Nanobody side chains against a Halobacteriovoraceae thiol-disulfide oxidoreductase

The surface that this nanobody covered was a patch of helices and adjoining loops, where exposed hydrophobic side chains lay among charged and polar ones. It belonged to a thiol-disulfide oxidoreductase from a Halobacteriovoraceae bacterium, and the sequence used may be only one domain of that protein. Nothing was measured at the bench: every structure and binding effect described here was a computed prediction.

Target sequence: MKKGKILYDSYCKVCNLEIEHYKKIDENNFFEYVDIMGEGFEAKAYNLKTEQVHKYFHVINNENQILIGVDAFAYIWNQLDTFPILQRMYHNKIGNLILNLGYKFFVRFRKYLPRKKCDDNYCNI

Starting nanobody, a VHH of 114 residues: QVQLVESGGGLVQAEGSLRLSCLVSGDLFGIGHPGWYRQAPGKQREFVARIGFLGPNLYADSVRGRFTISKDNSKKTLYLQMGSLQPEDTAVYYCRLISFLDYWGQGTQVTVSS

The predicted pose of the binder on its target:
Amino acid sequence: MKKGKILYDSYCKVCNLEIEHYKKIDENNFFEYVDIMGEGFEAKAYNLKTEQVHKYFHVINNENQILIGVDAFAYIWNQLDTFPILQRMYHNKIGNLILNLGYKFFVRFRKYLPRKKCDDNYCNI
Amino acid sequence: QVQLVESGGGLVQAEGSLRLSCLVSGDLFGIGHPGWYRQAPGKQREFVARIGFLGPNLYADSVRGRFTISKDNSKKTLYLQMGSLQPEDTAVYYCRLISFLDYWGQGTQVTVSS
Repeated sequence: MKKGKILYDSYCKVCNLEIEHYKKIDENNFFEYVDIMGEGFEAKAYNLKTEQVHKYFHVINNENQILIGVDAFAYIWNQLDTFPILQRMYHNKIGNLILNLGYKFFVRFRKYLPRKKCDDNYCNI
Repeated sequence: QVQLVESGGGLVQAEGSLRLSCLVSGDLFGIGHPGWYRQAPGKQREFVARIGFLGPNLYADSVRGRFTISKDNSKKTLYLQMGSLQPEDTAVYYCRLISFLDYWGQGTQVTVSS
């Protein structure tokens, strides 16, 4: 079975807590975890623009389809069988709207969240 | 505060059966990922089984079909029914709860003789 790919920002401290939870429960290694802040990362290898991968959360599913934002999180939750309340919210029309609004809020204000110290020009957003 | 206490380990003959129990103190039993891991002498700790939330229970390939994980929410107890035991199943078995924090029991020895 083809592995899914999670494109994550290792400099976002809050994001890393969530990614570490996924790594702990991903016993069968369903996902490859790709650090977009890592040396050698190239967004174009995934048919994505650098600006987009830093702005939005991306997952590539096992059918090589690109999922973004809440859809990306929901795919992870389903595959790893975690956060069942959030999974149910995602499939509810009103719950899905709430999740998407919350994600837009997060994207708008994430610059105020704790980040790792930037040592050079690799912190381009 | 969460504590995990394993019991039910011991010596068993090959092809035998054994049932492990893990009592989980605290209220994280329903929101974490309770499961079993094992560590044979000289080897890395490995996944055995985990209770599913919305999906089925998850098993390592080496134990699928022989081991059955279950839980009793009223007793806050996790079980591992081990059948068709082989000497390769000899290990210290650990109860684990993955949540916001990562909790481990102290382990219970299972020894399978020929």

Residues are numbered sequentially along each chain, without an antibody numbering scheme. At the start, the nanobody's CDR2 ran along target Asp81, Pro84 and Gln87 and also reached target Ile25 and Glu27. Binder framework residues Tyr37 and Phe47 met Glu27 as well, while CDR1 touched target Ile25 and Thr82, and CDR3 touched target Lys24 and Ile25. A script chose each swap and made it on the best design so far, called the reference, against which the mutant was then compared. Swaps always name binder residues.

1. Arg50→Phe made the modelled interaction far weaker. In the reference, this CDR2 arginine formed a salt bridge with target Glu27, gave a hydrogen bond to the backbone of target Ile25 and rested against that same residue. The mutant could not be placed on the target with confidence, so its contacts were unknown. A phenyl ring has neither a charge nor a hydrogen-bond donor, which suggested that hydrophobic bulk could not replace the arginine's polar links. The starting design remained the reference.

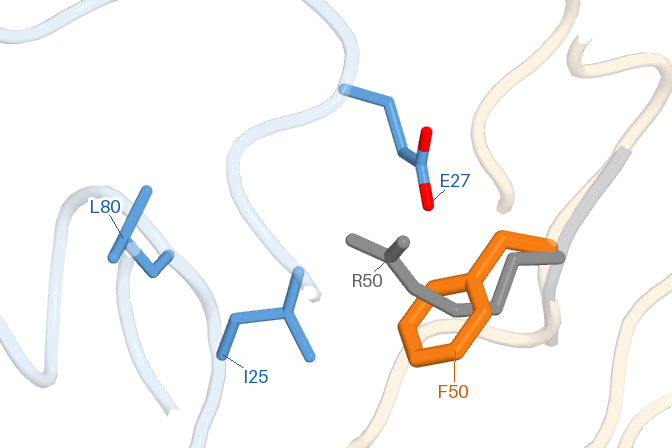
Arg50→Phe overlaid on the earlier design's pose beside target Ile25, Glu27 and Leu80, with the old side chain in gray, the new one in orange and target residues in blue. Throughout, dashed lines are the polar contacts of just the one model drawn; the description keeps to bonds found in a majority of the models.

2. His33→Asn was computed to be highly unfavorable. The CDR1 histidine had lain against target Ile25 and Thr82 and hydrogen-bonded to Thr82, whereas the mutant had no reliable bound model. Asparagine can also make hydrogen bonds, but it is smaller and has no ring. The site therefore seemed to need the reach or flat face of the imidazole as well as its polarity, and His33 stayed.

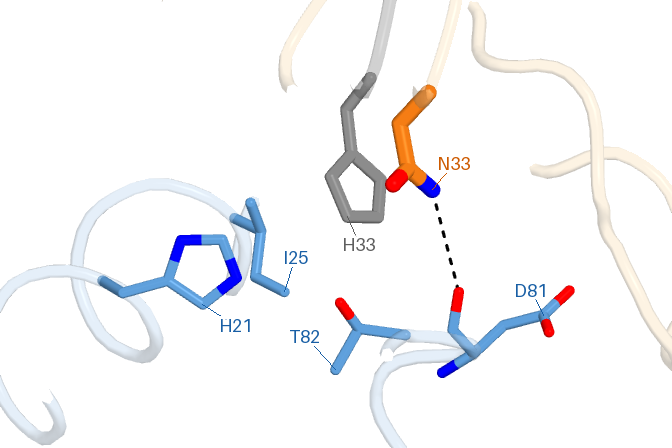
His33→Asn with target His21, Ile25, Asp81 and Thr82.

3. Arg50→Ser sent computed binding sharply down. Once again the placement of the nanobody was too uncertain to yield contacts. Serine is polar, but it is uncharged and much too short to span the distance that arginine covered to target Glu27 and the Ile25 backbone. Since a small residue failed as phenylalanine had, the likelier cause was the loss of the arginine's interactions rather than crowding. The swap was dropped.

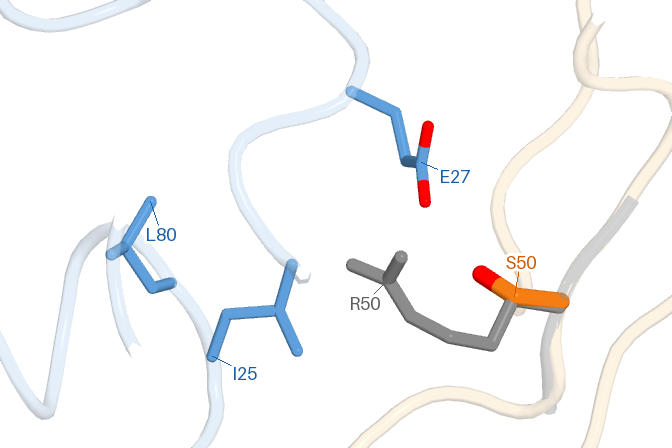
Arg50→Ser superimposed on the earlier design's pose, near target Ile25, Glu27 and Leu80.

4. Pro34→Ile gave a mutant expected to be a stronger binder. Neither residue at this CDR1 position kept a consistent contact with the target, so the contacts did not explain the gain. Replacing proline restores a backbone NH and frees the backbone from a ring, and isoleucine suits extended strands. This may have helped position the neighboring binder His33, though that was only a guess. The mutant became the reference.

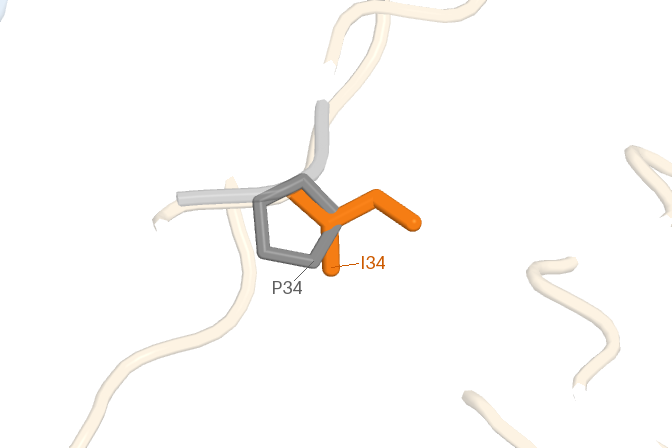
Pro34→Ile, with no target residue near enough to be drawn.

5. Gly52→Arg was far inferior by the score. The CDR2 glycine had only grazed target Asp81, and the arginine both pressed against that residue and formed a salt bridge with it. Contacts disappeared elsewhere, however: binder Tyr37 lost its packing with target Glu27, binder Arg50 with target Ile25, and binder Leu54 with target Gln87. A long side chain in a space suited to glycine probably shifted the nanobody on the target, costing more than the new charge pair returned. Gly52 was retained.

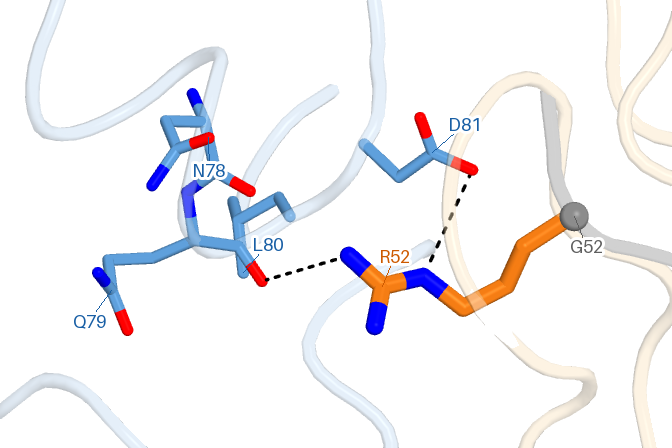
Gly52→Arg beside target Asn78, Gln79, Leu80 and Asp81.

6. Phe53→Ile left computed binding about level. At this CDR2 position, both residues hydrogen-bonded to target Asp81 through their backbone and leaned on target Pro84. Only the phenylalanine also packed against Asp81, and that contact appeared to be dispensable. An aliphatic side chain evidently covered the proline well enough without an aromatic ring. With no gain to carry forward, the reference kept Phe53.

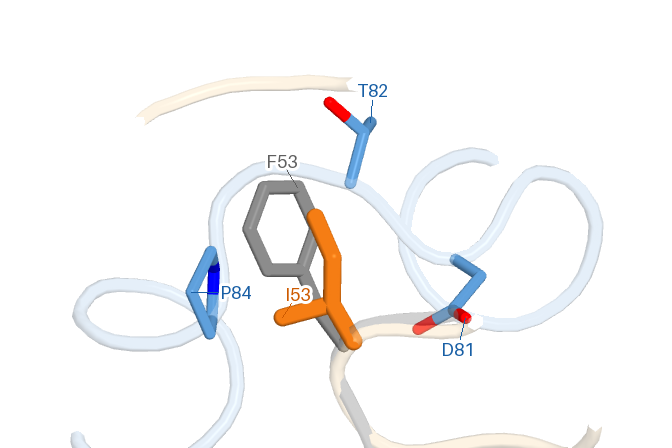
Phe53→Ile next to target Asp81, Thr82 and Pro84.

7. Asp102→Trp was expected to produce a much weaker binder. The CDR3 aspartate had made only glancing contact with target Lys24, while the tryptophan lay firmly against it, so more contact came with a poorer result. The swap removed a negative charge near a lysine, and the large indole may also have disturbed the CDR3 loop. The contacts alone established neither explanation. Asp102 remained in place.

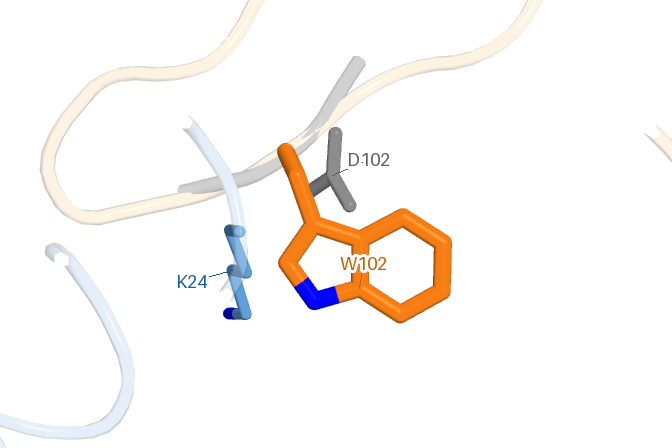
Asp102→Trp alongside target Lys24.

8. Arg50→Trp weakened the modelled interaction severely. No trustworthy complex emerged to compare with the arginine's contacts at target Ile25 and Glu27. Tryptophan offers a large surface and an NH donor, but it is neutral and rigid and cannot form a salt bridge with glutamate. Size combined with a donor was apparently still no substitute for the flexible, charged side chain, and the reference was unchanged.

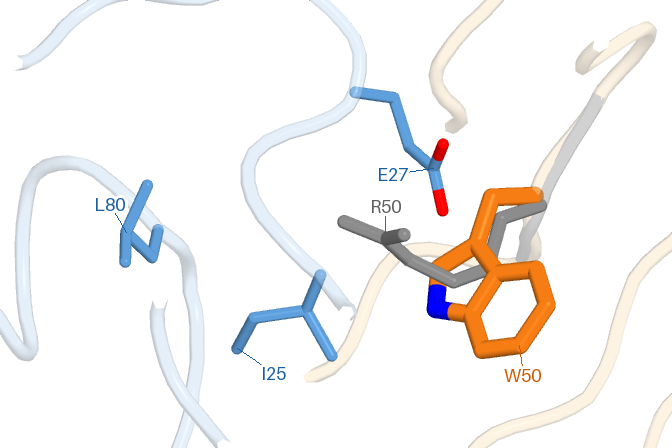
Arg50→Trp laid over the earlier design's pose, with target Ile25, Glu27 and Leu80.

9. Gly55→Glu lowered computed binding. The backbone hydrogen bond from this CDR2 position to target Asp81 survived, and the new side chain added packing against Asp81. There was thus room for a side chain, but this one brought a carboxylate close to another carboxylate. Repulsion between the like charges plausibly outweighed the added contact. The swap was not adopted.

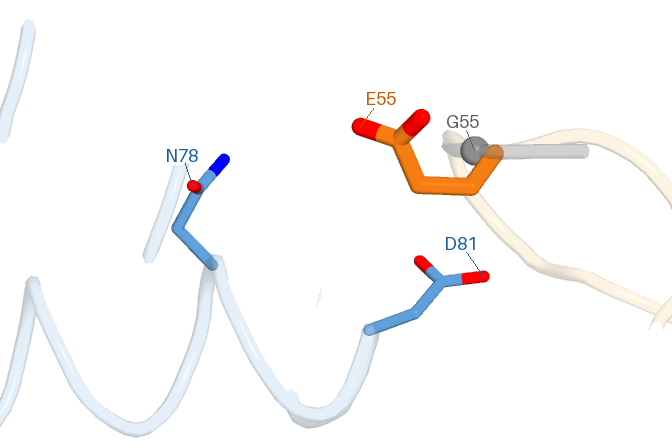
Gly55→Glu near target Asn78 and Asp81.

10. Gly30→Asp scored about the same as the reference. This CDR1 position had no lasting contact with the target as either glycine or aspartate. The added charge presumably faced solvent, and the loop seemed to tolerate the loss of glycine's flexibility. The reference kept Gly30.

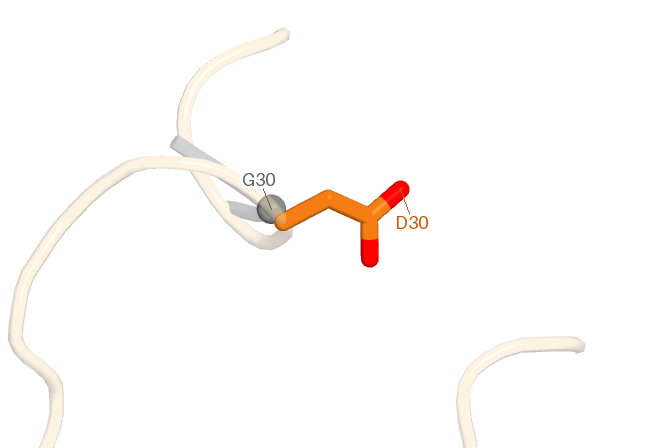
Gly30→Asp, with no target residue in drawing range.

11. Leu54→Thr was computed to be unfavorable. The CDR2 leucine had nestled against target Pro84 and Gln87 while its backbone hydrogen-bonded to target Asp81. Threonine kept the backbone bond and added a further hydrogen bond to Asp81, but it lost the packing with both helix residues. An exposed hydrogen bond competes with water and often yields little, so the longer hydrophobic side chain was probably worth more here. Leu54 stayed.

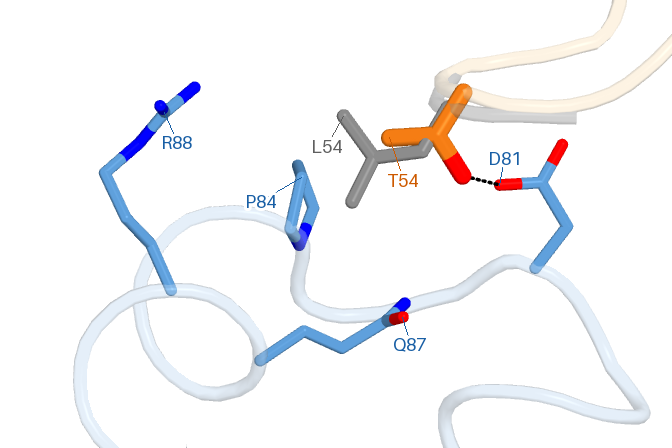
Leu54→Thr with target Asp81, Pro84, Gln87 and Arg88.

12. Tyr59→Trp made no clear difference to the modelled interaction. Both aromatic residues at this CDR2 position merely brushed target Asn28. The larger ring found no additional surface, as would be expected at the rim of an interface. The swap was not carried forward.

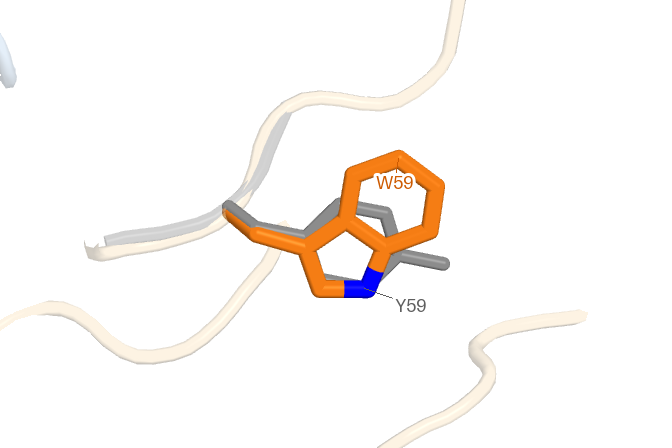
Tyr59→Trp, with no target residue close enough to appear.

13. Gly55→Gln was superior by the score. Like glutamate in mutant 9, glutamine preserved the backbone hydrogen bond to target Asp81 and added packing against that residue. It also formed a hydrogen bond to the backbone of target Asn78. The two side chains are nearly the same size and were tried on the same reference, which pointed to the terminal group as the deciding feature. A neutral amide can donate to a backbone carbonyl and avoids charge repulsion from Asp81. This mutant, carrying Pro34→Ile + Gly55→Gln, became the reference.

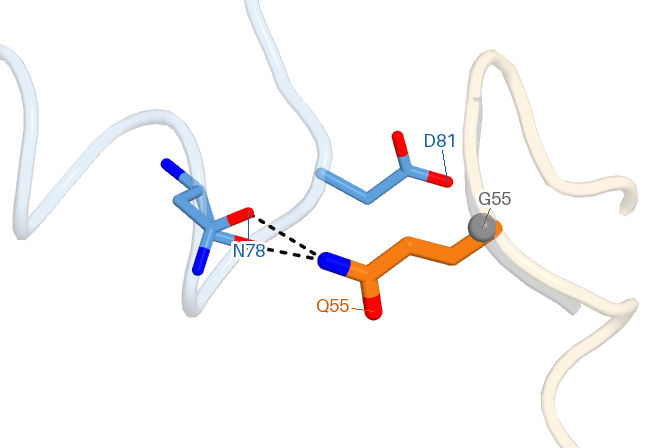
Gly55→Gln near target Asn78 and Asp81.

14. Arg50→His drove computed binding far down. The arginine's links to target Glu27 and Ile25 gave way to a complex that could not be modelled with confidence. Histidine can donate hydrogen bonds, but it is shorter than arginine and mostly uncharged at neutral pH. It probably supplied neither the reach nor the charge that this site required, and Arg50 was kept.

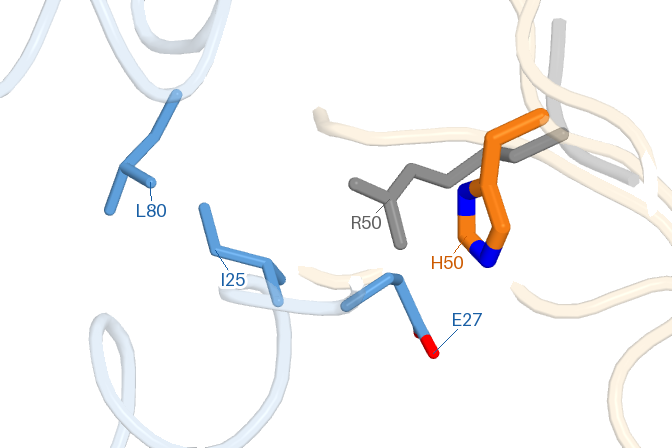
Arg50→His beside target Ile25, Glu27 and Leu80.

15. Ser99→Phe strengthened the modelled interaction. The CDR3 serine had only skimmed target His21, and the phenylalanine made similarly light contact with His21 and with target Phe83. The clearer changes were in its neighbors: binder Phe100 gained packing with target Leu17 and Glu18, and binder Ile98 gained packing with target Lys24, a contact also seen in the starting design. The benefit therefore looked largely indirect, with the new ring perhaps settling CDR3 against the target helix. The mutant took over as the reference, now with Pro34→Ile + Gly55→Gln + Ser99→Phe.

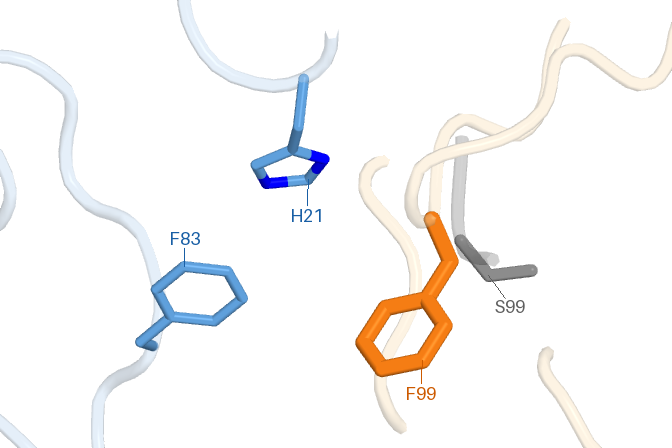
Ser99→Phe with target His21 and Phe83.

16. Phe100→Gln yielded a mutant expected to bind more weakly. In the reference, this CDR3 phenylalanine sat against target Leu17, Glu18, His21 and Phe83, and its backbone hydrogen-bonded to target His21 and Lys24. Glutamine retained only a faint touch on Lys24, and binder Asp102 also lost the packing it had by then with that lysine. Because even the backbone bonds vanished, the ring seemed to hold this stretch of the loop on the target, which a flexible polar side chain could not do. Phe100 was retained.

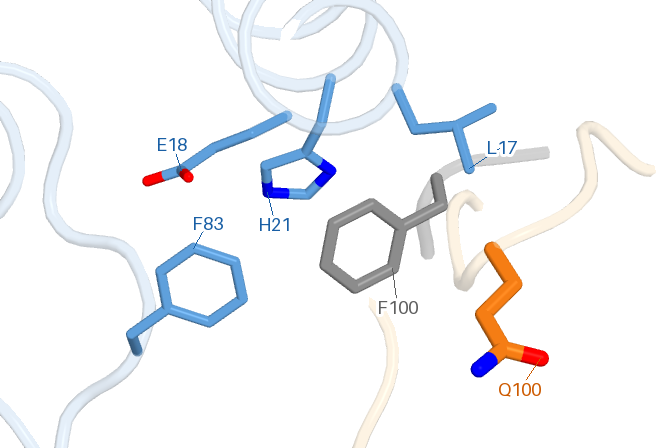
Phe100→Gln facing target Leu17, Glu18, His21 and Phe83.

17. Arg50→Ile was computed to be strongly unfavorable. In this reference the arginine packed against both target Ile25 and Glu27, besides making its salt bridge and its hydrogen bond to the Ile25 backbone. With isoleucine, no dependable binding geometry was found. A branched hydrocarbon could in principle pack against Ile25, but it offers nothing to a carboxylate or a backbone carbonyl. The gains made elsewhere had evidently not relieved the dependence on arginine, and the reference stood.

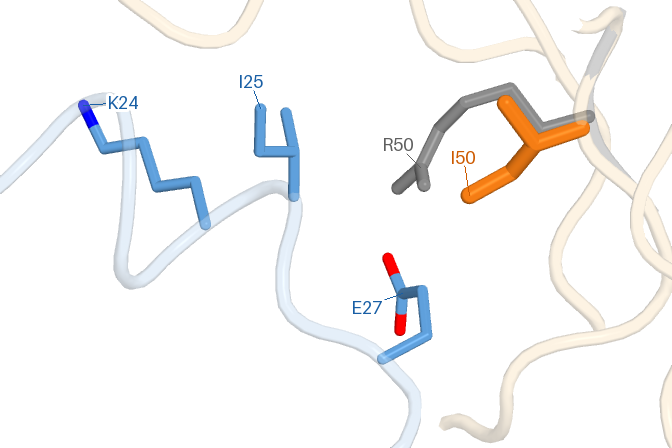
Arg50→Ile placed on the earlier design's pose, by target Lys24, Ile25 and Glu27.

The best design overall was mutant 15, combining Pro34→Ile + Gly55→Gln + Ser99→Phe. It was expected to be a much stronger binder than the starting nanobody, and its interface was predicted with confidence.

Final sequence: QVQLVESGGGLVQAEGSLRLSCLVSGDLFGIGHIGWYRQAPGKQREFVARIGFLQPNLYADSVRGRFTISKDNSKKTLYLQMGSLQPEDTAVYYCRLIFFLDYWGQGTQVTVSS

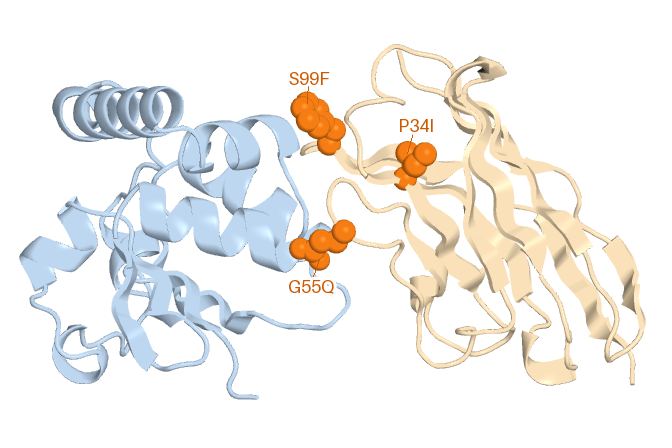
The whole final complex, with the target in pale blue, the binder in pale orange and the side chains that differ from the start as orange spheres.

The predictions favored, above all, a long, positively charged donor for target Glu27 and the Ile25 backbone. Binder Arg50 filled that role, and phenylalanine, serine, tryptophan, histidine and isoleucine each fell far short. Binder His33 also appeared essential over target Ile25 and Thr82, although only asparagine was tried in its place. Binder Tyr37, Phe47 and Leu58 around Glu27, and Ile98 against Lys24 and Ile25, contributed contacts but were never varied.

Around target Asp81, the predictions favored backbone hydrogen bonds from binder positions 53 to 55, glycine at 52 and a neutral amide at 55 that could reach the target Asn78 backbone. Target Pro84 and Gln87 were best covered by hydrophobic side chains, with phenylalanine or isoleucine at binder position 53 and leucine at 54. The patch of target Leu17, Glu18, His21 and Phe83 suited an aromatic ring at binder position 100, supported by phenylalanine at 99. Isoleucine was preferred to proline at 34 without touching the target, while the swaps at 30 and 59 made little difference.

The changes to avoid, by these predictions, were replacing Arg50 or His33, crowding position 52, placing an acid at 55 beside target Asp81, exchanging the hydrophobic residues at 54 or 100 for polar ones, and putting a bulky ring in place of Asp102 near target Lys24.